# Reshaping a nanobody against a YlxR domain-containing protein

Target, a YlxR domain-containing protein from Bacillota: MKKKTPPMRICVGCGELCNKKEMLRIVASPEGTIAIDRTGKAAGRGAYIEPKAECFETAYKAKRLERSLKRAVSADIYENLKAELGLNEAE

Starting nanobody binder, numbered sequentially along its chain: QVQLQESGGGLVQAGGSLRLSCAASGSSVRKSLATWYRQAPGKQREWVATMLFKGEIFYASSVEGRFTLSRDNAKNTVYLQMNSLKPEDTAVYYCNLFRKFRNYWGQGTQVTVSS

Predicted complex (target, then binder):
Amino acid sequence: MKKKTPPMRICVGCGELCNKKEMLRIVASPEGTIAIDRTGKAAGRGAYIEPKAECFETAYKAKRLERSLKRAVSADIYENLKAELGLNEAE
Amino acid sequence: QVQLQESGGGLVQAGGSLRLSCAASGSSVRKSLATWYRQAPGKQREWVATMLFKGEIFYASSVEGRFTLSRDNAKNTVYLQMNSLKPEDTAVYYCNLFRKFRNYWGQGTQVTVSS
Repeated sequence: MKKKTPPMRICVGCGELCNKKEMLRIVASPEGTIAIDRTGKAAGRGAYIEPKAECFETAYKAKRLERSLKRAVSADIYENLKAELGLNEAE
Repeated sequence: QVQLQESGGGLVQAGGSLRLSCAASGSSVRKSLATWYRQAPGKQREWVATMLFKGEIFYASSVEGRFTLSRDNAKNTVYLQMNSLKPEDTAVYYCNLFRKFRNYWGQGTQVTVSS
């Protein structure tokens, strides 16, 4: 019998183990750039998160996204990422 | 004020296709995180697909290869093309837009797939 165990990672939004292929990886390079990494292979420190508003919102408000990436990243680059994820402040 | 109106649901035979629409007013789909969810009676709401602000798209494993998410910025509308439908796809489908920490939901459209 063949096993089918998809690669699993913890979602920084909800804290649950989720199928890595259903998650968005946010990567901070050693040079301080942040990107959304669809391949899972970009170099750098990364965090996995389900592509859901509730997970993005929870990770941001609990500062999990900020903690996972902040040390490697300038504030300017981080602000662009927040906009892409819908996390801009109301204004 | 933001309003979402879903349409395109209905009854279809297994193997058939439907295209769901989510027409938005009061907010731009281009500037929003656009997500479809579905919920069958007695079950938890299930994530189906998400399109990020810059257009990158993610699908649940159960629908990948069969469903296609797209948007038409001129019509301010998000679409979910559903092909090769199965009875397990039967659910109320909900459109969600998320922008500036606000969630906007449609009222849902029923999709029923008969065998």

All structures and binding outcomes here are computed predictions, not laboratory measurements.

## Round 1: Leu52→Phe

Q: The binder's Leu52, in CDR2, rests against target Phe56. What does an aromatic replacement do?

A: Predicted affinity is far lower, and no reliable pose emerges. The ring may be too bulky here. The starting design remains the incumbent, the best so far.

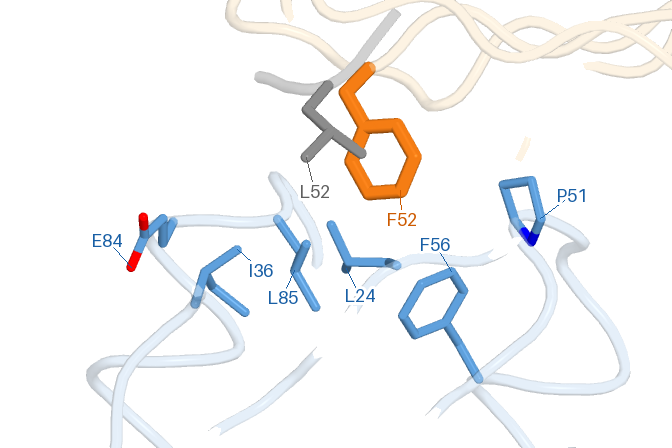
Leu52→Phe, old side chain gray and new orange, with target Leu24, Phe56 and Leu85 in blue. Dashes in these pictures mark polar contacts in a single prediction; the description keeps to bonds found in a majority of the models.

## Round 2: Thr50→Phe, Lys100→Gln

Q: Thr50 (CDR2) hydrogen-bonds to target Pro51's backbone, while Lys100 (CDR3) touches target Ala90 and bonds to Glu91's backbone. Can both change?

A: The modelled interface deteriorates sharply, leaving the binder's position uncertain. Phenylalanine lacks threonine's hydroxyl and glutamine lacks lysine's charge, so either could be responsible.

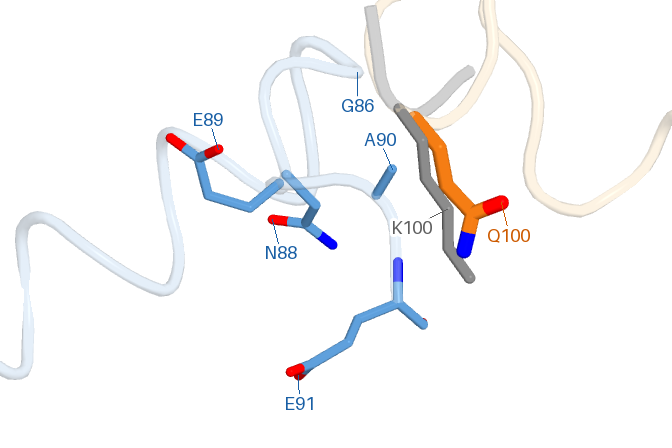
Lys100→Gln, overlaid on the earlier pose, with target Ala90 and Glu91.

## Round 3: Phe58→Met

Q: Phe58, in CDR2, lies against target Leu24 and Pro51. How does a flexible chain compare?

A: Predicted affinity is lower. With no dependable pose, the cause is unclear.

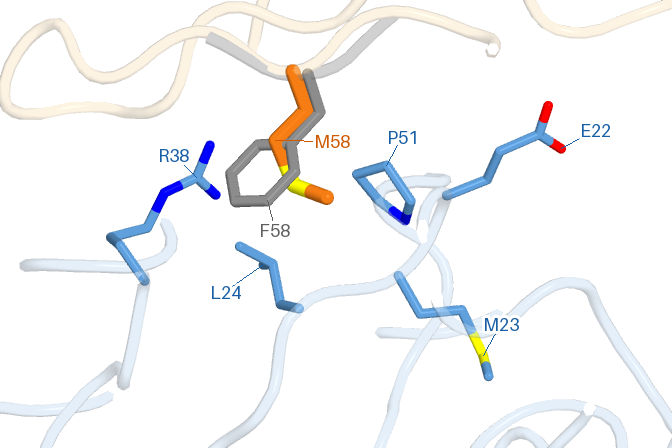
Phe58→Met with target Leu24 and Pro51.

## Round 4: Lys54→Tyr, Phe98→Trp

Q: Lys54 (CDR2) touches target Glu84, and Phe98 (CDR3) covers target Ala53, Gly86 and Leu87. What happens with bulkier residues at both?

A: The modelled interface deteriorates, and the binder cannot be placed reliably. Losing a positive charge beside Glu84 or crowding position 98 might explain it.

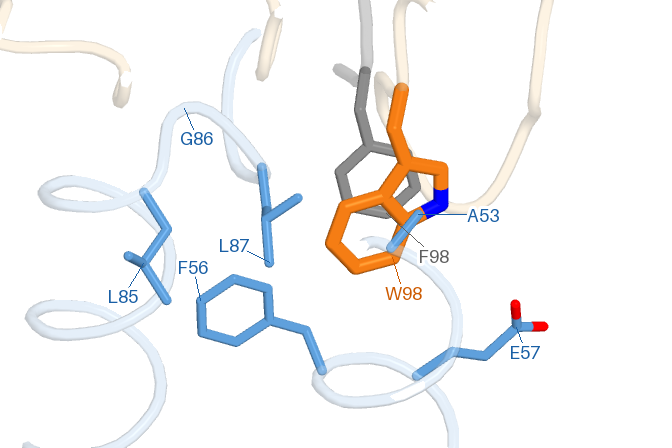
Phe98→Trp with target Ala53, Gly86 and Leu87.

## Round 5: Leu33→Phe, Phe98→Val, Lys100→His

Q: Leu33 (CDR1) meets target Ala53 and Phe56, Phe98 shares Ala53, and Lys100 reaches target Ala90. What if the first grows and the others shorten?

A: Predicted affinity is much lower, with no trustworthy pose. Crowding at 33 or a gap at 98 is plausible, but neither is isolated.

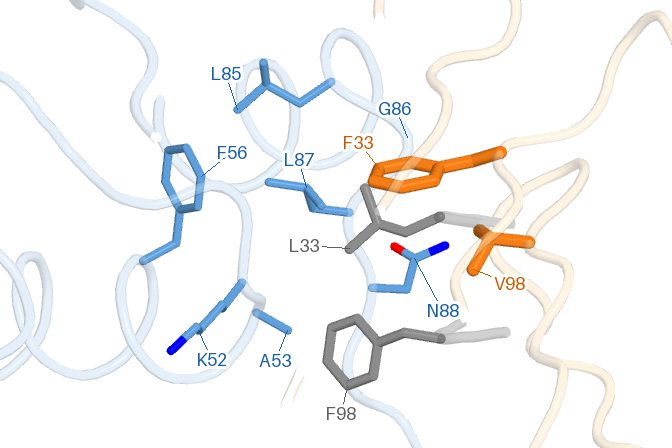
Leu33→Phe and Phe98→Val with target Ala53, Phe56 and Leu87.

## Round 6: Leu52→Met, Lys54→Tyr, Glu56→Asp

Q: Leu52 touches target Phe56, Lys54 touches target Glu84, and Glu56 (CDR2) forms a salt bridge with target Arg38. How does this trio fare?

A: The modelled interface deteriorates heavily and the pose is unresolved. The replacements remove a positive charge near Glu84 while retaining a negative one, which may contribute.

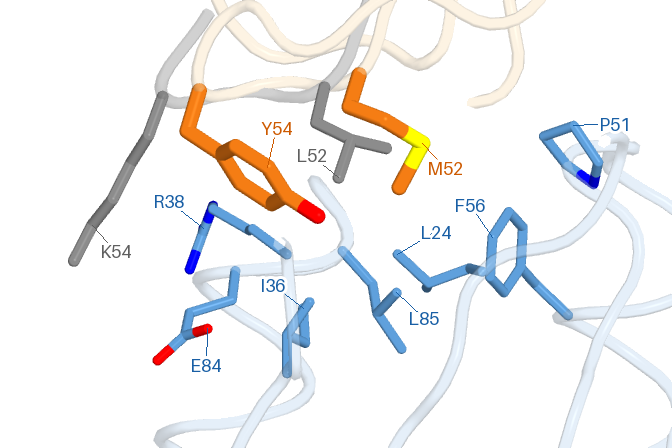
Leu52→Met and Lys54→Tyr with target Arg38, Phe56 and Glu84.

## Round 7: Leu52→Arg, Phe58→Tyr

Q: Leu52 and Phe58 contact target Phe56, Leu24 and Pro51 between them. What do polar groups bring?

A: Far lower predicted affinity, and no convincing pose. Burying a charge or hydroxyl against these nonpolar residues is probably costly. The starting design is still the incumbent.

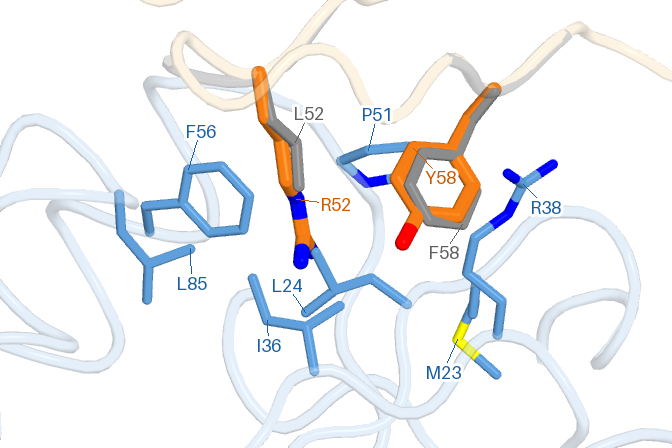
Leu52→Arg and Phe58→Tyr, overlaid on the earlier pose, with target Leu24, Pro51 and Phe56.

## Round 8: Glu56→Met, Phe101→Leu

Q: Glu56 pairs with target Arg38 but sits near the like-charged Glu84. Phe101 (CDR3) spans target Glu57, Tyr60, Lys61, Leu87 and Asn88. What follows from two aliphatic replacements?

A: The modelled interface improves, and this becomes the incumbent. Met56 lies against target Ile36 and Arg38, whose contact with the binder now includes a hydrogen bond to Ile57's backbone. Leu101 touches target Tyr60, Leu87 and Glu89 and bonds backbone to backbone with Gly86. Relieved repulsion or a closer CDR3 fit may outweigh the lost salt bridge.

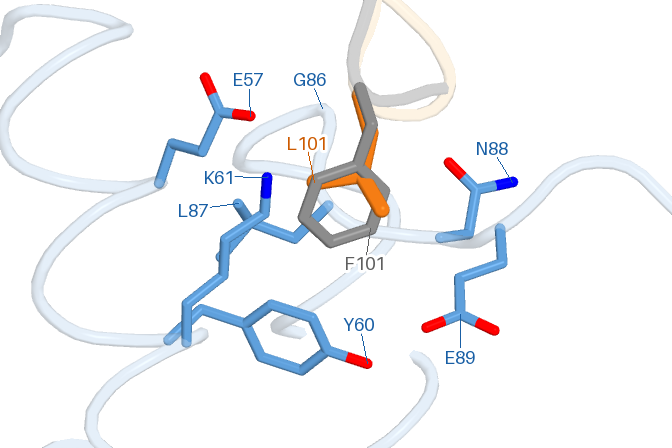
Phe101→Leu with target Tyr60, Gly86 and Leu87.

## Round 9: Leu33→Val, Lys54→Arg, Lys100→Arg

Q: Leu33 contacts target Ala53 and Phe56, Lys54 meets target Glu84, and Lys100 now touches target Asn88 and Ala90 and bonds to Gly86's backbone. Do conservative replacements matter?

A: Predicted affinity is higher, so all three carry forward. Val33 touches target Phe56 and Leu85, and Arg54 adds a salt bridge and a backbone hydrogen bond to Glu84. Arg100 keeps the Gly86 bond and Ala90 contact. The grip on Glu84 may help, though credit cannot be separated.

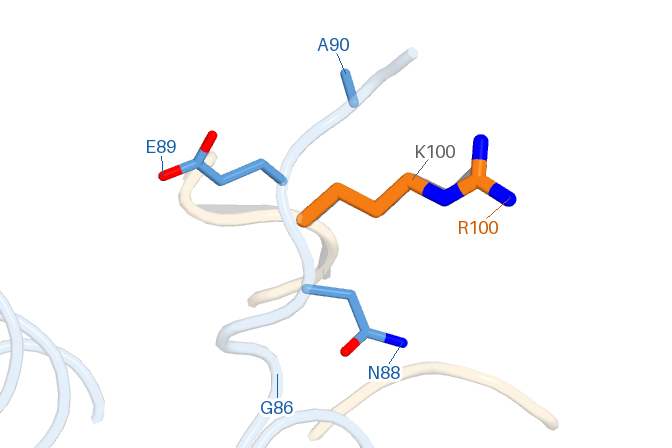
Lys100→Arg with target Gly86, Asn88 and Ala90.

## Round 10: Phe58→Val, Tyr59→Phe, Phe98→Leu

Q: Phe58 covers target Leu24, Arg38 and Pro51, while Tyr59 (CDR2) grazes target Glu22. Phe98 now spans target Ala53, Glu57 and Leu85 through Leu87. What does trimming all three do?

A: The modelled interface deteriorates markedly. Val58 loses target Leu24, and Leu98 gains target Phe56 but loses Leu85 and Leu87. Phe59 remains peripheral, so thinner hydrophobic packing is the likelier cause.

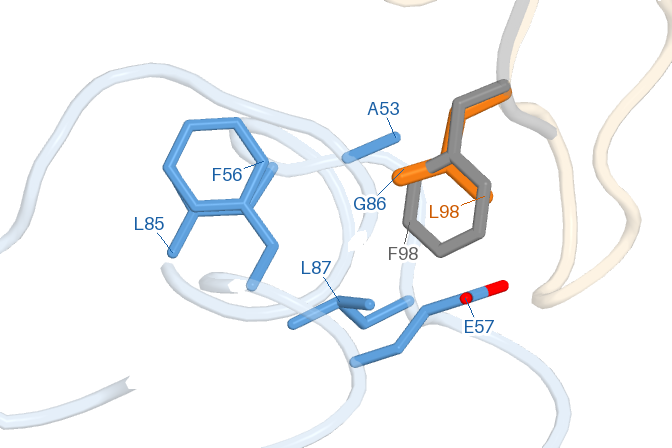
Phe98→Leu with target Phe56, Leu85 and Leu87.

## Round 11: Phe53→Pro

Q: Phe53, in CDR2, touches target Ala83 and Glu84 and bonds to Glu84's backbone. How does proline fare?

A: Predicted affinity is higher, making this the incumbent. Pro53 retains only its packing against Glu84, and binder Leu52 loses target Leu24 and Leu85. The contacts do not explain the gain, though proline may stiffen the loop in a useful shape.

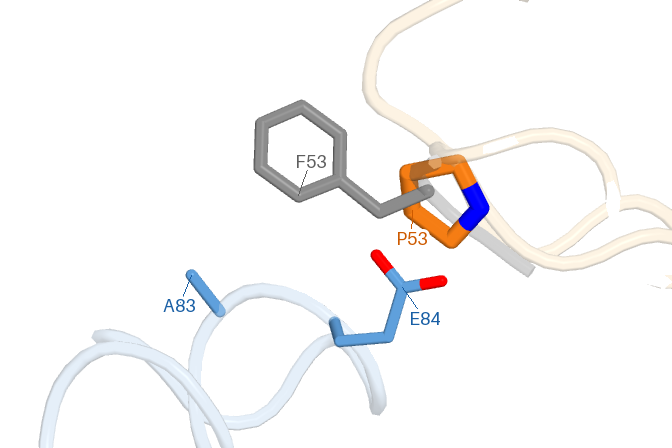
Phe53→Pro with target Ala83 and Glu84.

## Round 12: Phe58→Met

Q: Phe58 now rests on target Met23, Leu24 and Pro51. What does methionine do in this setting?

A: Predicted affinity is essentially unchanged, and Phe58 stays. Met58 keeps those partners and adds target Glu22 and Arg38. The same replacement hurt in round 3, so the intervening changes may have made this position more forgiving.

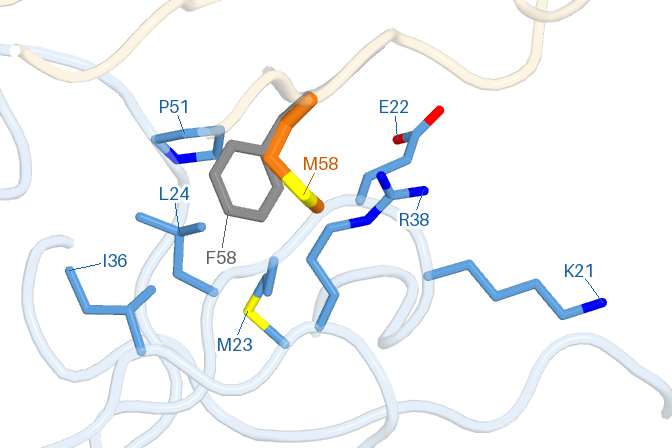
Phe58→Met with target Met23, Leu24, Arg38 and Pro51.

## Round 13: Asn96→Phe, Phe98→Met, Leu101→Ile

Q: In CDR3, Asn96 skims target Ala53, Phe98 reaches target Leu85 and Leu87, and Leu101 meets target Tyr60 and Leu87. What comes of repacking them?

A: The modelled interface deteriorates greatly. Phe96 settles against Ala53 and Ile101 keeps leucine's contacts, but Met98 loses both target leucines. That loss echoes round 10 and may be the cause.

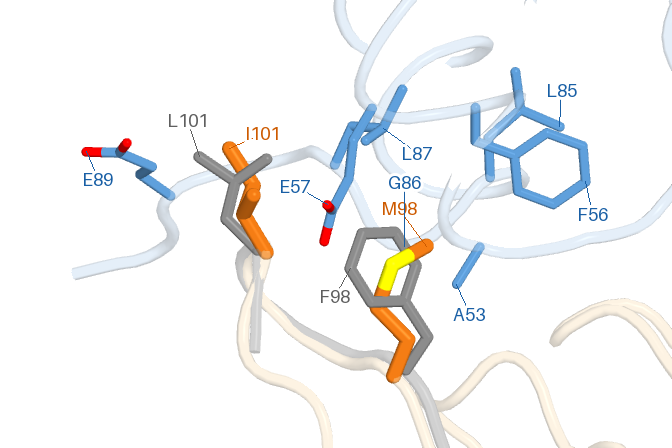
Leu101→Ile and Phe98→Met with target Ala53, Leu85 and Leu87.

## Round 14: Phe58→Ser, Asn103→Asp

Q: Phe58 covers target Met23, Leu24 and Pro51, while Asn103 (CDR3) brushes target Ala53 and Glu57. How do small polar replacements perform?

A: Predicted affinity is far lower, without a credible pose. Serine probably leaves the hydrophobic patch uncovered, and aspartate could repel Glu57.

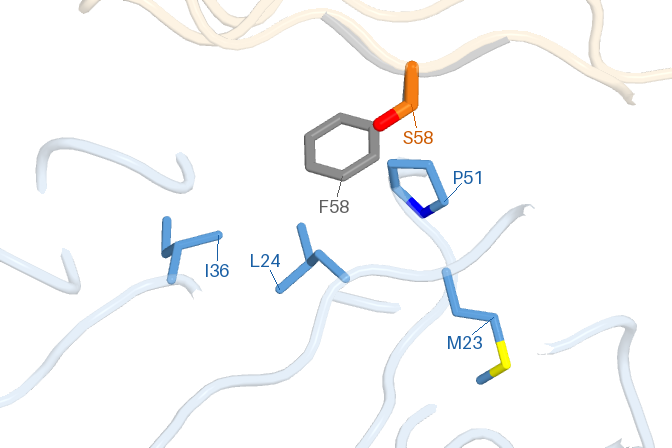
Phe58→Ser, overlaid on the earlier pose, with target Met23, Leu24 and Pro51.

## Round 15: Tyr59→Trp

Q: Tyr59 only grazes target Glu22. Does a larger ring change anything?

A: The modelled interface holds steady, and Tyr59 stays. Trp59 makes equally little contact, suggesting this side chain contributes little directly.

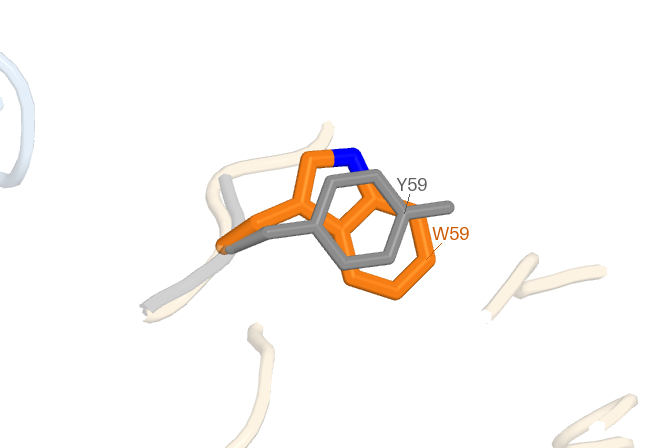
Tyr59→Trp, with no target residue close enough to draw.

## Round 16: Pro53→Leu, Arg54→Phe, Tyr59→Glu

Q: Pro53 and Arg54 both contact target Glu84, with Arg54's backbone bonding to it, and Tyr59 lies near target Glu22. What if all three change?

A: Predicted affinity is much lower, and the binder shifts. Leu53 and Phe54 still reach Glu84 and Glu59 stays marginal, but binder Val33 loses target Phe56, and framework Trp47 loses target Pro51 and Lys52. A looser loop or less favorable charge may unseat these contacts.

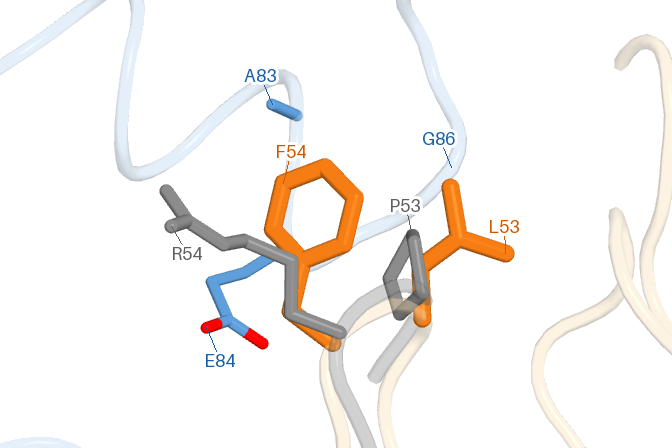
Pro53→Leu and Arg54→Phe with target Ala83, Glu84 and Gly86.

## Round 17: Leu52→Ile

Q: Leu52 now touches target Phe56 and Glu84. What does its isomer do?

A: Predicted affinity is about the same, and Leu52 stays. Ile52 contacts target Ile36 instead, as does binder Arg54. One hydrophobic contact seems to compensate for another.

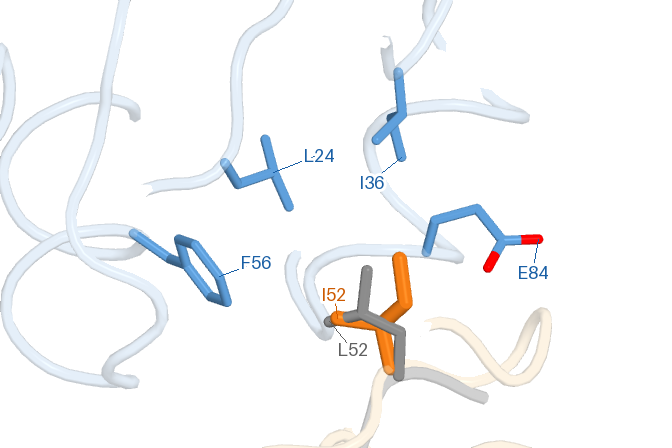
Leu52→Ile with target Ile36, Phe56 and Glu84.

## Round 18: Leu52→Gly, Phe98→Tyr, Leu101→Thr

Q: Leu52 meets target Phe56, while Phe98 and Leu101 both contact target Leu87. What happens with less hydrophobic residues?

A: The modelled interface deteriorates severely, and the binder adopts another pose. Gly52 and Thr101 make only glancing contact, while Tyr98 lies against target Glu54 and Glu57. Too much nonpolar packing is probably lost at once.

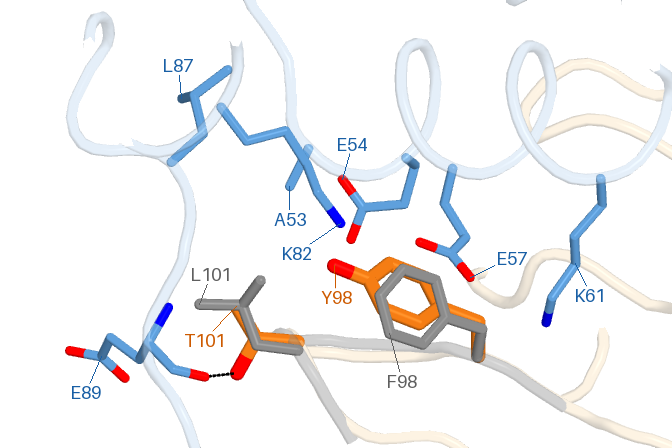
Phe98→Tyr and Leu101→Thr, with the earlier binder overlaid, beside target Glu54, Glu57 and Leu87.

## The resulting design

The round 11 incumbent is best overall, with a confidently modelled interface and far higher predicted affinity than the start. It carries Leu33→Val, Phe53→Pro, Lys54→Arg, Glu56→Met, Lys100→Arg and Phe101→Leu.

Final sequence: QVQLQESGGGLVQAGGSLRLSCAASGSSVRKSVATWYRQAPGKQREWVATMLPRGMIFYASSVEGRFTLSRDNAKNTVYLQMNSLKPEDTAVYYCNLFRRLRNYWGQGTQVTVSS

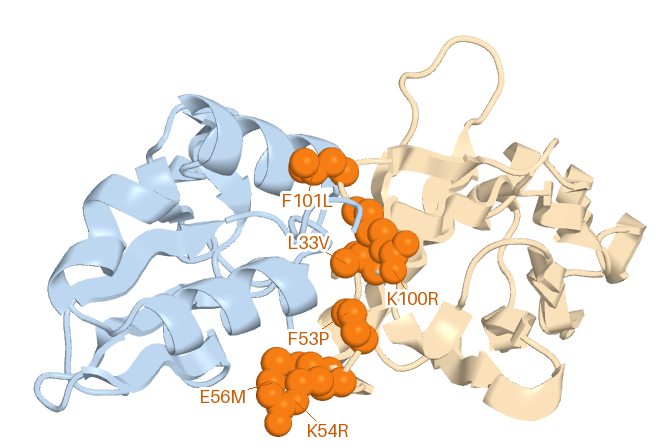
The final complex, target pale blue and binder pale orange, with side chains that differ from the start as orange spheres.

## What this target wants

The predictions favor hydrophobic cover on two patches. Around target Met23, Leu24, Ile36 and Pro51, that means binder Trp47, Met56 and a sizeable nonpolar residue at 58, most dependably phenylalanine. Around target Phe56, Tyr60, Leu85 and Leu87, it means Val33, a medium aliphatic residue at 52, Phe98 and Leu101.

Hydrogen bonds complete the modelled interface: binder Thr50 to target Pro51, framework Ser61 to target Asn19 and Glu22, and the backbones of binder Ile57 to target Arg38 and of Arg100 and Leu101 to target Gly86. Beside target Glu84, the predictions favor proline at 53, with a positive residue at 54 and an uncharged one at 56, although only the proline's benefit is isolated.

They disfavor phenylalanine at 52, small residues at 58, aromatics at 54 and any replacement tried for Phe98, though all but the first are tested only in combination.